# Fitting a nanobody to a positively charged helical face

How can a binder grip a surface where long, positively charged side chains surround tiny ones? Charges need polar partners, while the low ground between them calls for close packing. This is the problem posed by a heavy-metal-associated domain-containing protein from an unclassified Methanoregula.

The target sequence, possibly one domain of the protein: MTEQERNKPEPGSAGTAAMKEIVINVGGMMCGHCIKRTEAALGRLPGVTRATVSLEKKQVAVVFDPSRSSPDDMKKAIVGAGYQYLGYTGEA

The starting nanobody: QVQLVESGGGLVQAGGSLRLSCAASRSISSFLFIGWYRQAPGKQRELVADIISDGDTFYADSVKGRFTIARDNAKNTAYLQMNSLKPEDTAVYYCNARESLESDEELWGQGTQVTVSS

Predicted starting complex, target first:
């Protein structure tokens, strides 16, 4: 008896299973309002569950469900918030 | 569960005004964001305006100077005051919010139709 099909989680059923993390380099973030605006912009994307902004490093670490959002979606969100997208690295 | 109830849409002549309301079932003062998207027939949904947790506001370029978003924490309600309406503002307007990144998914209202006649 094969139980895999009965035991597989539904797509999107566990927010942390299959999550990825990337670190995006972002220009133009100068203050604490930039932290909240960046968090809100990324939080509009489906499947984003964490966005950790470093004003010092000019980076944001994003934890996300790759079946619901992509790095290109994040680029659009950051640019739409008025900041510069300077690329990303895929961190696990 | 947080629920969003929209109201205030309707038919209005160009140059007129409408105020949309989005009432939440709990406090909205610390929401990551609360605001409105709109979608016209055959077009992609676009963000119109929002207010975020520190009180900062955003407006799409097409509505700047004409629309004002505000929140009334006593009533757990966000308002979108839409002045100087144009036929191009005709769309279904959706209230949209997210309480936090850590615990909640994005919330959507059912939409309210705004029709601006020339």
């Amino acid at each position: 008896m094969t139980e895999q099909e009965r035991n597989k989680p539904e797509p999107g059923s566990a927010g942390t299973a299959a999550m990825k993390e990337i670190v995006i380099n972002v220009g133009g973030m100068m203050c604490g309002h930039c932290i909240k605006r960046t968090e809100a912009a990324l939080g509009r994307l489906p499947g984003v569950t964490r966005a950790t902004v470093s004003l010092e490093k000019k980076q944001v670490a994003v934890v996300f469900d790759p079946s619901r959002s992509s790095p290109d979606d994040m680029k659009k969100a950051i640019v739409g918030a008025g900041y510069q997208y300077l690329g990303y690295t895929g961190e696990a | 569960q947080v629920q969003l109830v929209e109201s205030g849409g309707g038919l209005v002549q160009a140059g007129g005004s409408l105020r949309l309301s989005c009432a939440a079932s709990r406090s909205i003062s610390s929401f990551l964001f609360i605001g409105w998207y709109r979608q016209a027939p055959g077009k992609q949904r676009e963000l119109v305006a929002d207010i975020i947790s520190d009180g900062d506001t955003f407006y799409a370029d097409s509505v700047k100077g004409r629309f004002t978003i505000a929140r009334d924490n006593a009533k757990n309600t966000a308002y979108l005051q839409m002045n100087s309406l144009k036929p191009e503002d005709t769309a279904v307007y959706y209230c949209n919010a997210r309480e936090s990144l850590e615990s909640d998914e994005e919330l959507w209202g059912q939409g309210t139709q705004v029709t601006v006649s020339s």

Numbering runs sequentially along each chain and follows no antibody scheme. All structures and outcomes here come from computational prediction, with no assay behind them.

The site centres on a helical face bearing the target's H33, K36, R37, E39, A40, G43 and R44. Its V48 to A51 lie on one side and G80 on another. Each variant is built on the current lead, initially the starting nanobody, and compared with it. Mutations are always in the binder.

## The CDR loops around the helical face

Does L32->Y/D56->E/E105->V make a better or a worse binder? L32 in CDR1 rests against the target's E39 and A40, D56 in CDR2 forms a salt bridge with its R37, and E105 in CDR3 has no lasting contact. A far worse one is predicted, with no reliable placement on the target. A bulkier ring or a longer acid could disturb the fit, but the three effects cannot be separated.

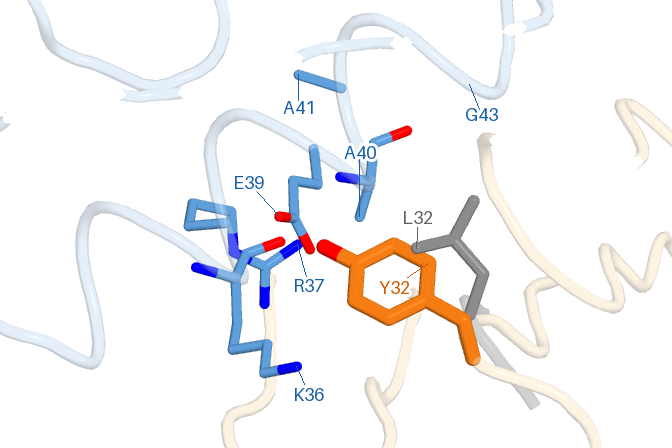
L32->Y is overlaid on the lead's pose near target E39 and A40, with the old side chain gray, the new one orange and target residues blue. In every panel, a dashed line is a polar contact in that particular model; the text counts only contacts that most of the models share.

Is it fair to claim that R98->F improves binding? R98 in CDR3 hydrogen-bonds to the backbone of the target's G43 and V48. No, predicted binding is much weaker, and the complex becomes uncertain. Phenylalanine cannot donate hydrogen bonds to backbone carbonyls, which probably explains the loss.

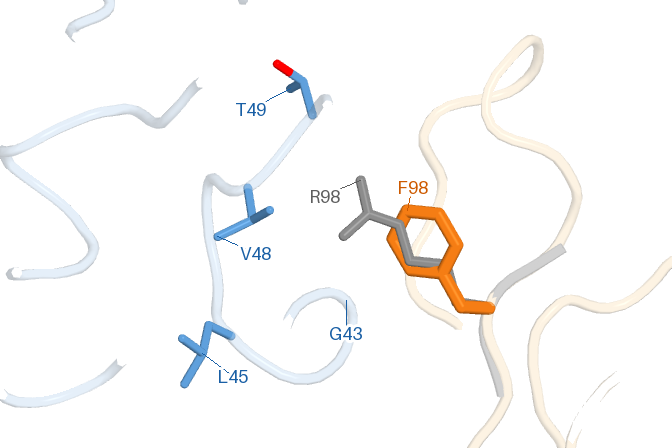
R98->F is overlaid on the lead's pose near target G43 and V48.

Is F33->R/D54->N/L101->A likely to hurt? F33 in CDR1 covers the target's A40, G43 and R44. D54 in CDR2 hydrogen-bonds to its H33 and leans on K36, while L101 in CDR3 lies against its R50 and A51. Yes, the prediction worsens sharply and offers no dependable pose. Added positive charge, a lost acid and a shorter hydrophobic side chain could each contribute.

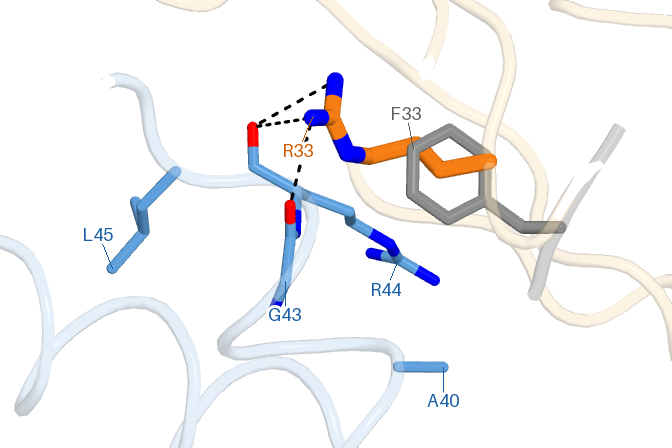
F33->R is shown with target A40, G43 and R44.

Better or worse with L32->G/D50->I/E102->N? L32 contacts the target's E39 and A40, D50 in CDR2 forms salt bridges with its R37 and R44, and E102 in CDR3 grazes its T49. Far worse, by the prediction, with no settled binding position. Taking an acid away from two arginines is a plausible cause, though it is not tested alone.

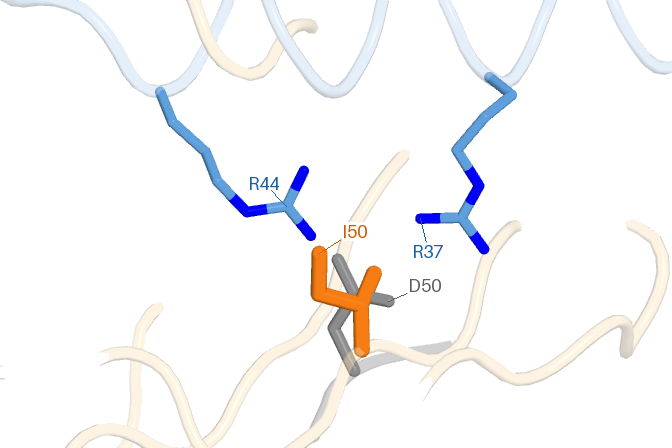
D50->I is overlaid on the lead's pose beside target R37 and R44.

## CDR2 and the stretch from H33 to V48

Would you agree that T57->D gives a better binder? T57 in CDR2 only brushes the target's R37. The prediction puts the two about equal, so the lead is kept. D57 likewise hardly reaches R37, so its charge probably has little to offer. Elsewhere, the binder's Y37 gains a hydrogen bond to target R44 and D56 settles against target H33, while D50 loses its packing against R44.

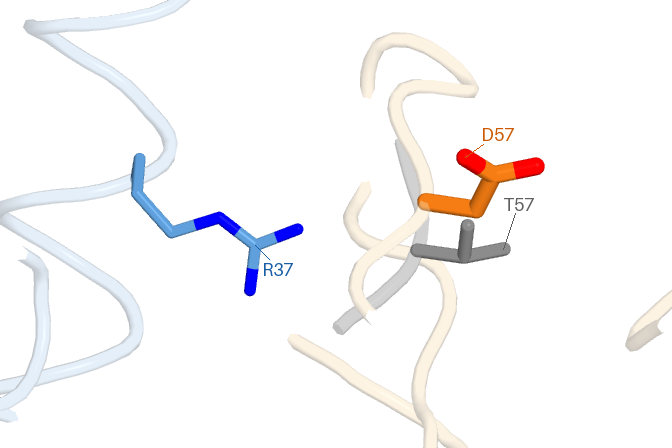
T57->D is shown beside target R37.

Will I52->M harm the interaction? I52 in CDR2 nestles against the target's K36, R37 and A40. Yes, modelled binding drops steeply, and no convincing complex emerges. Methionine is also hydrophobic, but it is longer and unbranched, so shape seems to matter in this space.

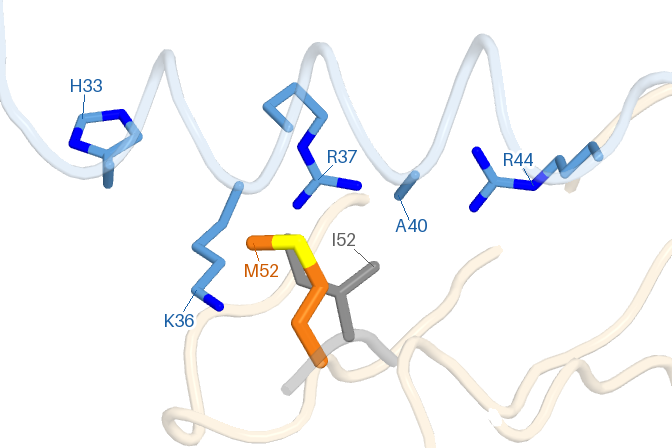
I52->M is shown with target K36, R37 and A40.

Which way does F33->N move the binder? The F33 ring spans the target's A40, G43 and R44. Toward much weaker predicted binding, without a trustworthy pose. Small alanine and glycine residues leave a shallow surface that a broad ring can cover, and asparagine is probably too small and polar for the job.

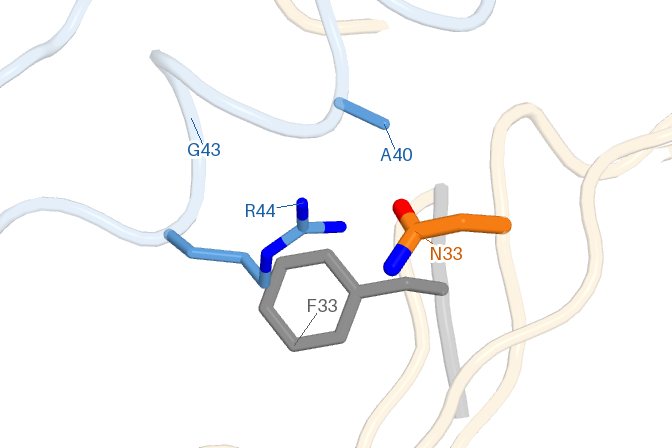
F33->N is shown with target A40, G43 and R44.

Suppose R98->N is called an improvement: does that hold? R98 reaches the backbone of the target's G43 and V48. It does not, as computed binding is far poorer and the placement is unclear. Asparagine can donate hydrogen bonds, but it likely lacks the reach or the positive charge that suits these carbonyls.

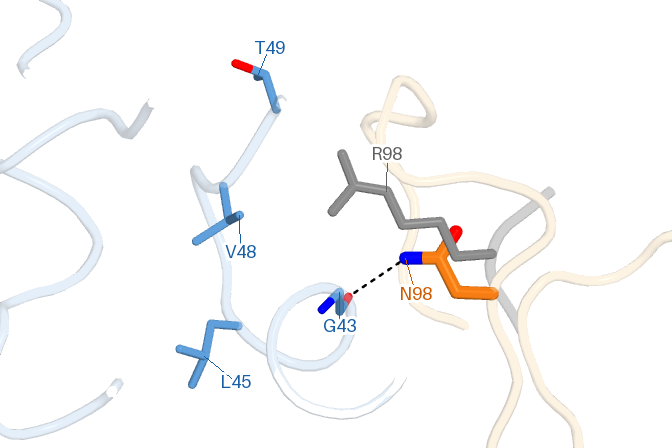
R98->N is shown with target G43 and V48.

Should we expect damage from D56->R? D56 pairs with the target's R37. Yes, the variant is predicted to bind worse and has no reliable pose. Reversing the charge presumably turns an attraction into a repulsion.

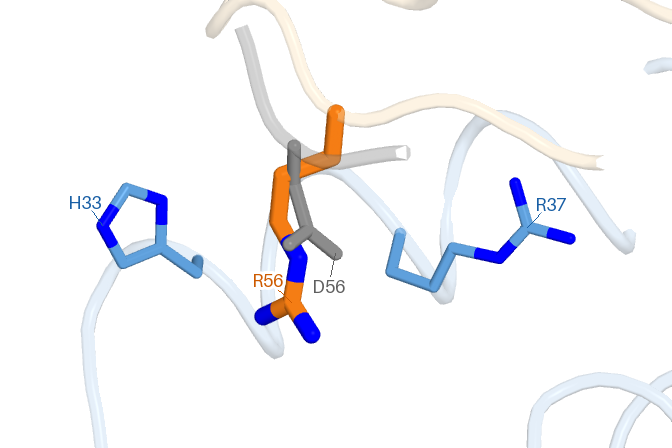
D56->R is shown with target H33 and R37.

## CDR3 and its neighbours at the interface

Does E106->M leave the binder better or worse? E106 in CDR3 makes only glancing contact with the target's R44. Better, according to the prediction, and this variant becomes the current lead. M106 packs against R44. An arginine offers a hydrocarbon stem and a flat face as well as a charge, and flexible methionine may use these better than a loosely placed acid uses the charge.

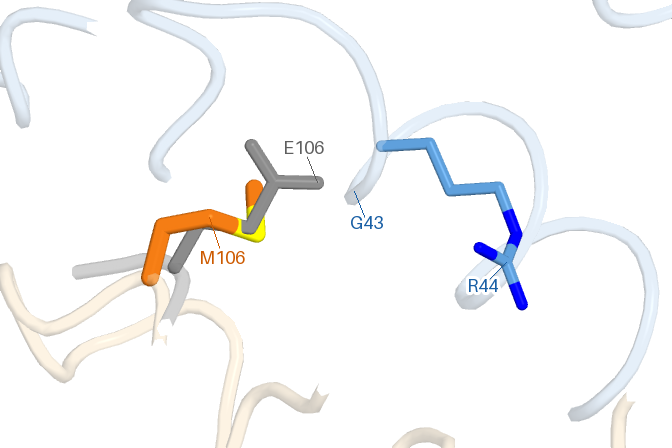
E106->M is shown near target G43 and R44, with the earlier binder overlaid on the variant's pose.

Can R98->F/L101->A/D104->E claim to beat the current lead? R98 bonds to the backbone of the target's G43 and V48, L101 lies along its strand at R50 and A51, and D104 in CDR3 has no consistent partner. No, it is predicted to fall far short, with an unresolved complex. R98->F was very costly alone and may be enough to explain this.

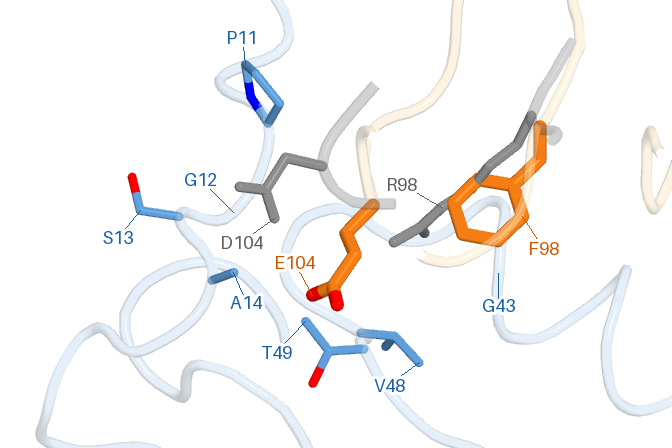
R98->F and D104->E are overlaid on the lead's pose near target P11 to A14, G43 and V48.

Is L32->P likely to weaken the interaction? L32 sits against the target's E39 and A40. Yes, greatly so in the prediction, which finds no secure pose. Proline shortens the side chain and constrains the backbone, so it may both remove packing and distort CDR1.

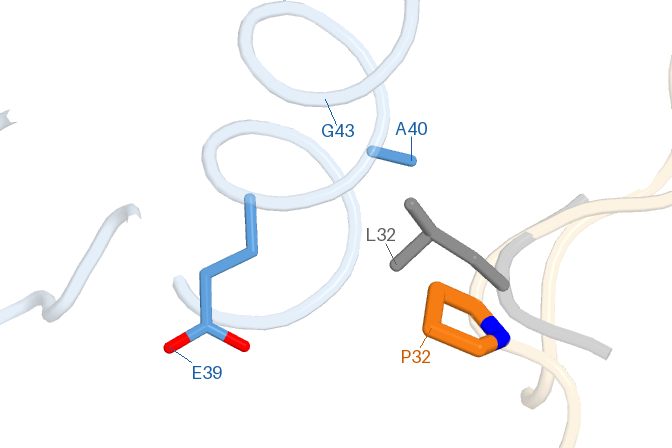
L32->P is shown with target E39 and A40.

What kind of binder comes from I52->E/D56->S/L101->Y, better or worse? I52 contacts the target's K36, R37 and A40. D56 rests on its H33 and holds R37 by a salt bridge and a backbone hydrogen bond, and L101 meets its R50 and A51. A much worse one is expected, and its position is uncertain. Adding an acid at 52 apparently cannot offset the combined changes in shape and the lost acid at 56.

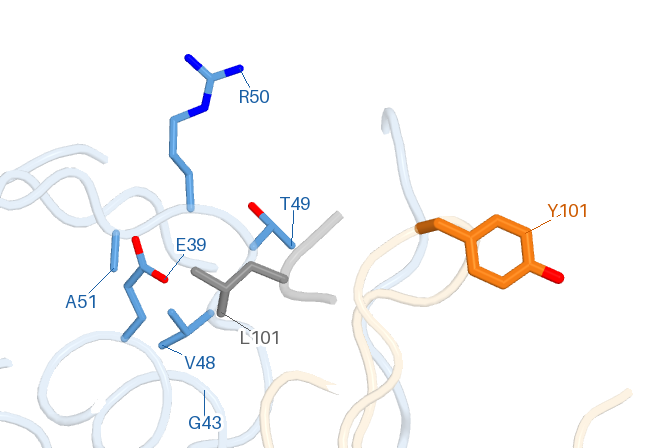
L101->Y is overlaid on the lead's pose near target T49, R50 and A51.

## The face between G80 and the target's strand

Is F58->W a step up, as someone might claim? F58 in CDR2 lightly touches the target's R37 and G80. Yes, it is predicted to bind better and takes over as the current lead. W58 still only skims those two residues, so the contacts do not explain the gain.

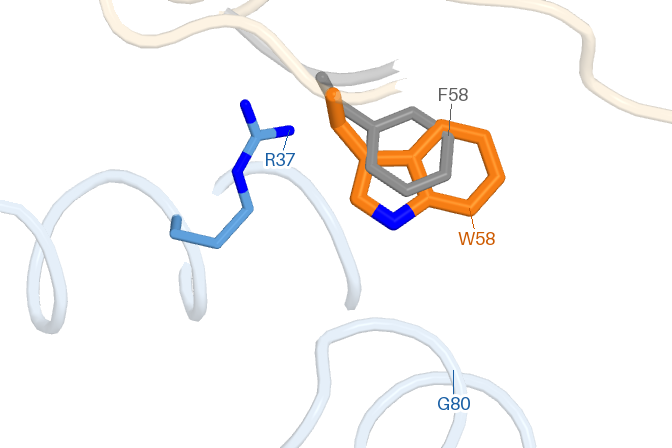
F58->W is shown with target R37 and G80.

Does F33->Y/I52->V/L101->P put the interaction at risk? F33 now rests on the target's A40 and R44, I52 on its K36 and R37, and L101 on its T49, R50 and A51. Yes, computed binding is far weaker, with no credible pose. The first two mutations are chemically modest, which makes a proline in CDR3 the natural suspect, though none is isolated.

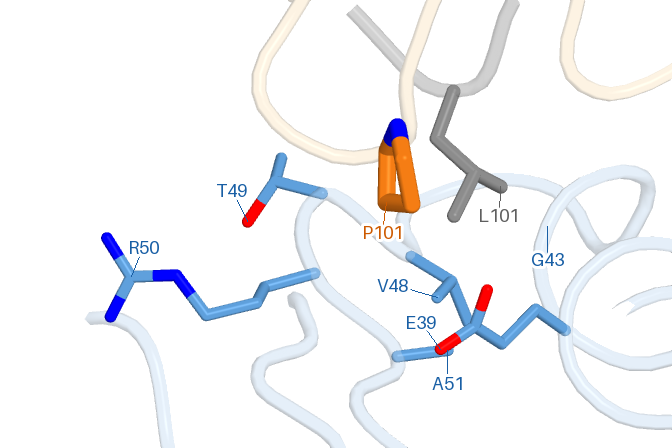
L101->P is shown with target T49, R50 and A51.

Is the binder better or worse after F33->Y/I52->T/R98->K? F33 lies on the target's A40 and R44, I52 contacts its K36 and R37, and R98 bonds to the backbone of its G43 and V48. Predicted binding is better, and all three mutations enter the current lead.

Y33 and T52 keep their predecessors' partners. K98 gives up the V48 bond but keeps the one to G43 and also packs there. W58 gains a hydrogen bond to the backbone of target G80, and L101 extends onto target E39 and G43. Each replacement preserves a feature (a ring, a branched shape, a long positive side chain), which may let the interface settle more closely. No single mutation can be credited.

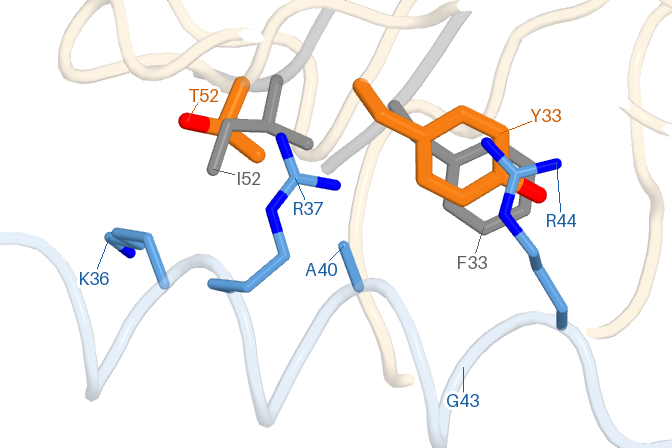
I52->T and F33->Y are shown with target K36, R37, A40 and R44.

On this lead, would you accept that D56->R binds better? D56 touches the target's H33 and engages R37 through both a salt bridge and a backbone hydrogen bond. No, the predicted loss is large this time, and again no firm pose appears. Repulsion from R37 would account for the result in both backgrounds.

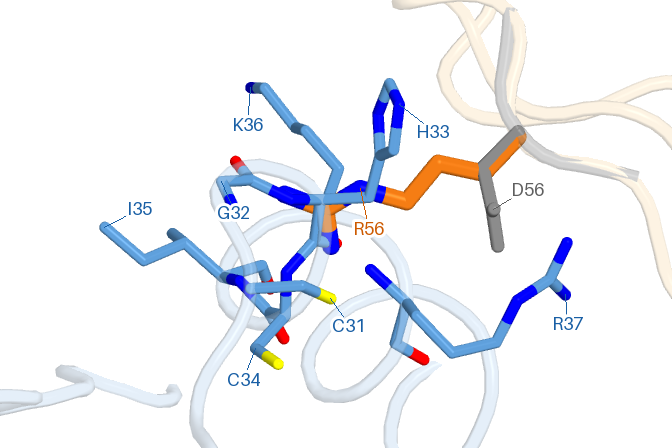
D56->R is overlaid on the lead's pose near target H33, K36 and R37.

Is D54->S likely to cost anything? D54 hydrogen-bonds to the target's H33 and rests against H33 and K36. Yes, modelled binding is worse. S54 retains these contacts and even adds a backbone hydrogen bond with H33, so lost contacts are not the explanation. The negative charge near K36 may be what is missed.

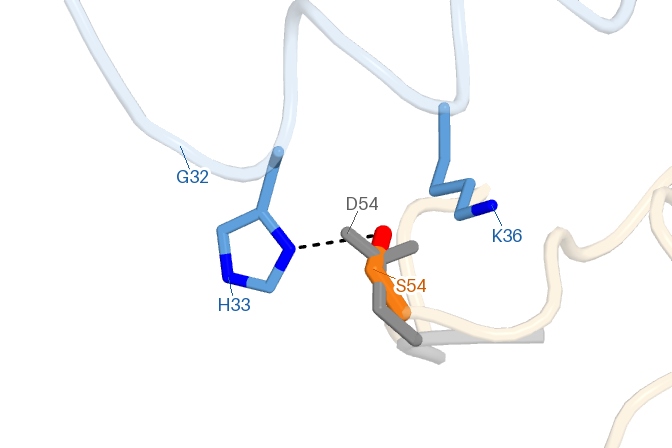
D54->S is shown with target H33 and K36.

Would Y33->F/T52->I/L101->I make a better or a worse binder? Y33 covers the target's A40 and R44, and T52 meets its K36 and R37. L101 spreads over its E39, G43 and V48 to A51. A worse one is predicted, so the lead stands. F33 and I52 keep the same partners, but I101 loses E39, while W58 stops packing on target R37 and K98 on target G43. The fit seems looser, though the two reversions and the new isoleucine cannot be judged separately.

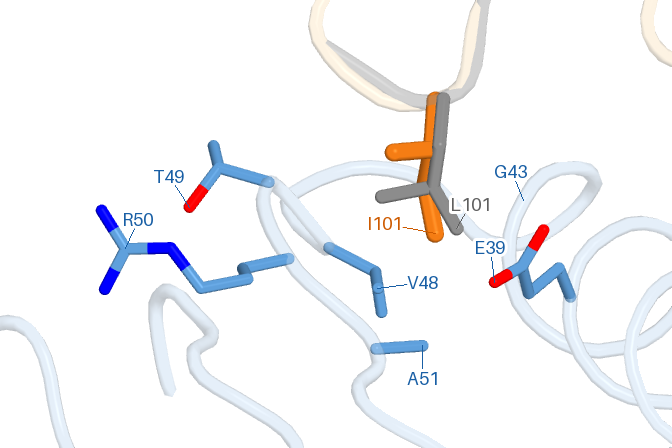
L101->I is shown with target E39, G43 and V48 to A51.

## The whole interface

The best design overall carries F33->Y/I52->T/F58->W/R98->K/E106->M. It is predicted to bind far better than the starting nanobody, with a confidently modelled interface.

Its sequence: QVQLVESGGGLVQAGGSLRLSCAASRSISSFLYIGWYRQAPGKQRELVADITSDGDTWYADSVKGRFTIARDNAKNTAYLQMNSLKPEDTAVYYCNAKESLESDEMLWGQGTQVTVSS

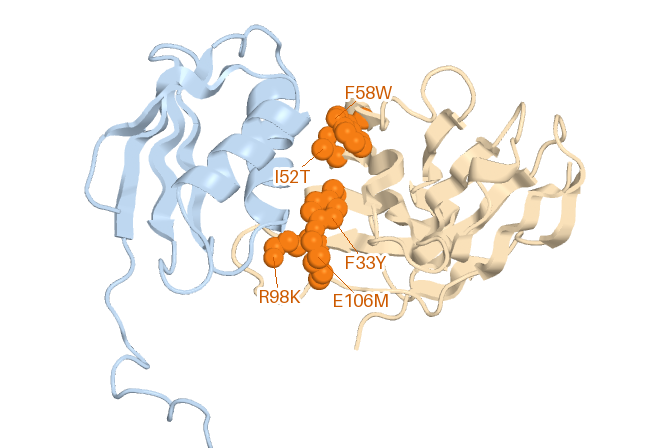
The final complex shows the target in pale blue, the binder in pale orange and the side chains changed from the start as orange spheres.

What does this target want from a binder? The predictions favor aspartates at binder positions 54 and 56, facing the target's H33, K36 and R37. They also retain D50 between target R37 and R44, although it is never mutated alone. The binder's Y37 and N96 hydrogen-bond to R44, while its framework L47 and M106 pack against it.

Around these polar contacts, the predictions favor leucine at 32, an aromatic ring at 33 over target A40, a compact branched residue at 52 and tryptophan at 58. Position 98 suits a long, positive hydrogen-bond donor directed at the target's G43 backbone. Leucine at 101 links the helix to the strand, though the evidence for it comes only from combined mutations. Y33, T52 and K98 are supported as a set.

The predictions argue against proline at 32, asparagine at 33, methionine at 52, serine at 54, arginine at 56, and phenylalanine or asparagine at 98. An extra acid at 57, which scarcely reaches the target, brings no predicted benefit, so negative charge seems to help only where it is well placed.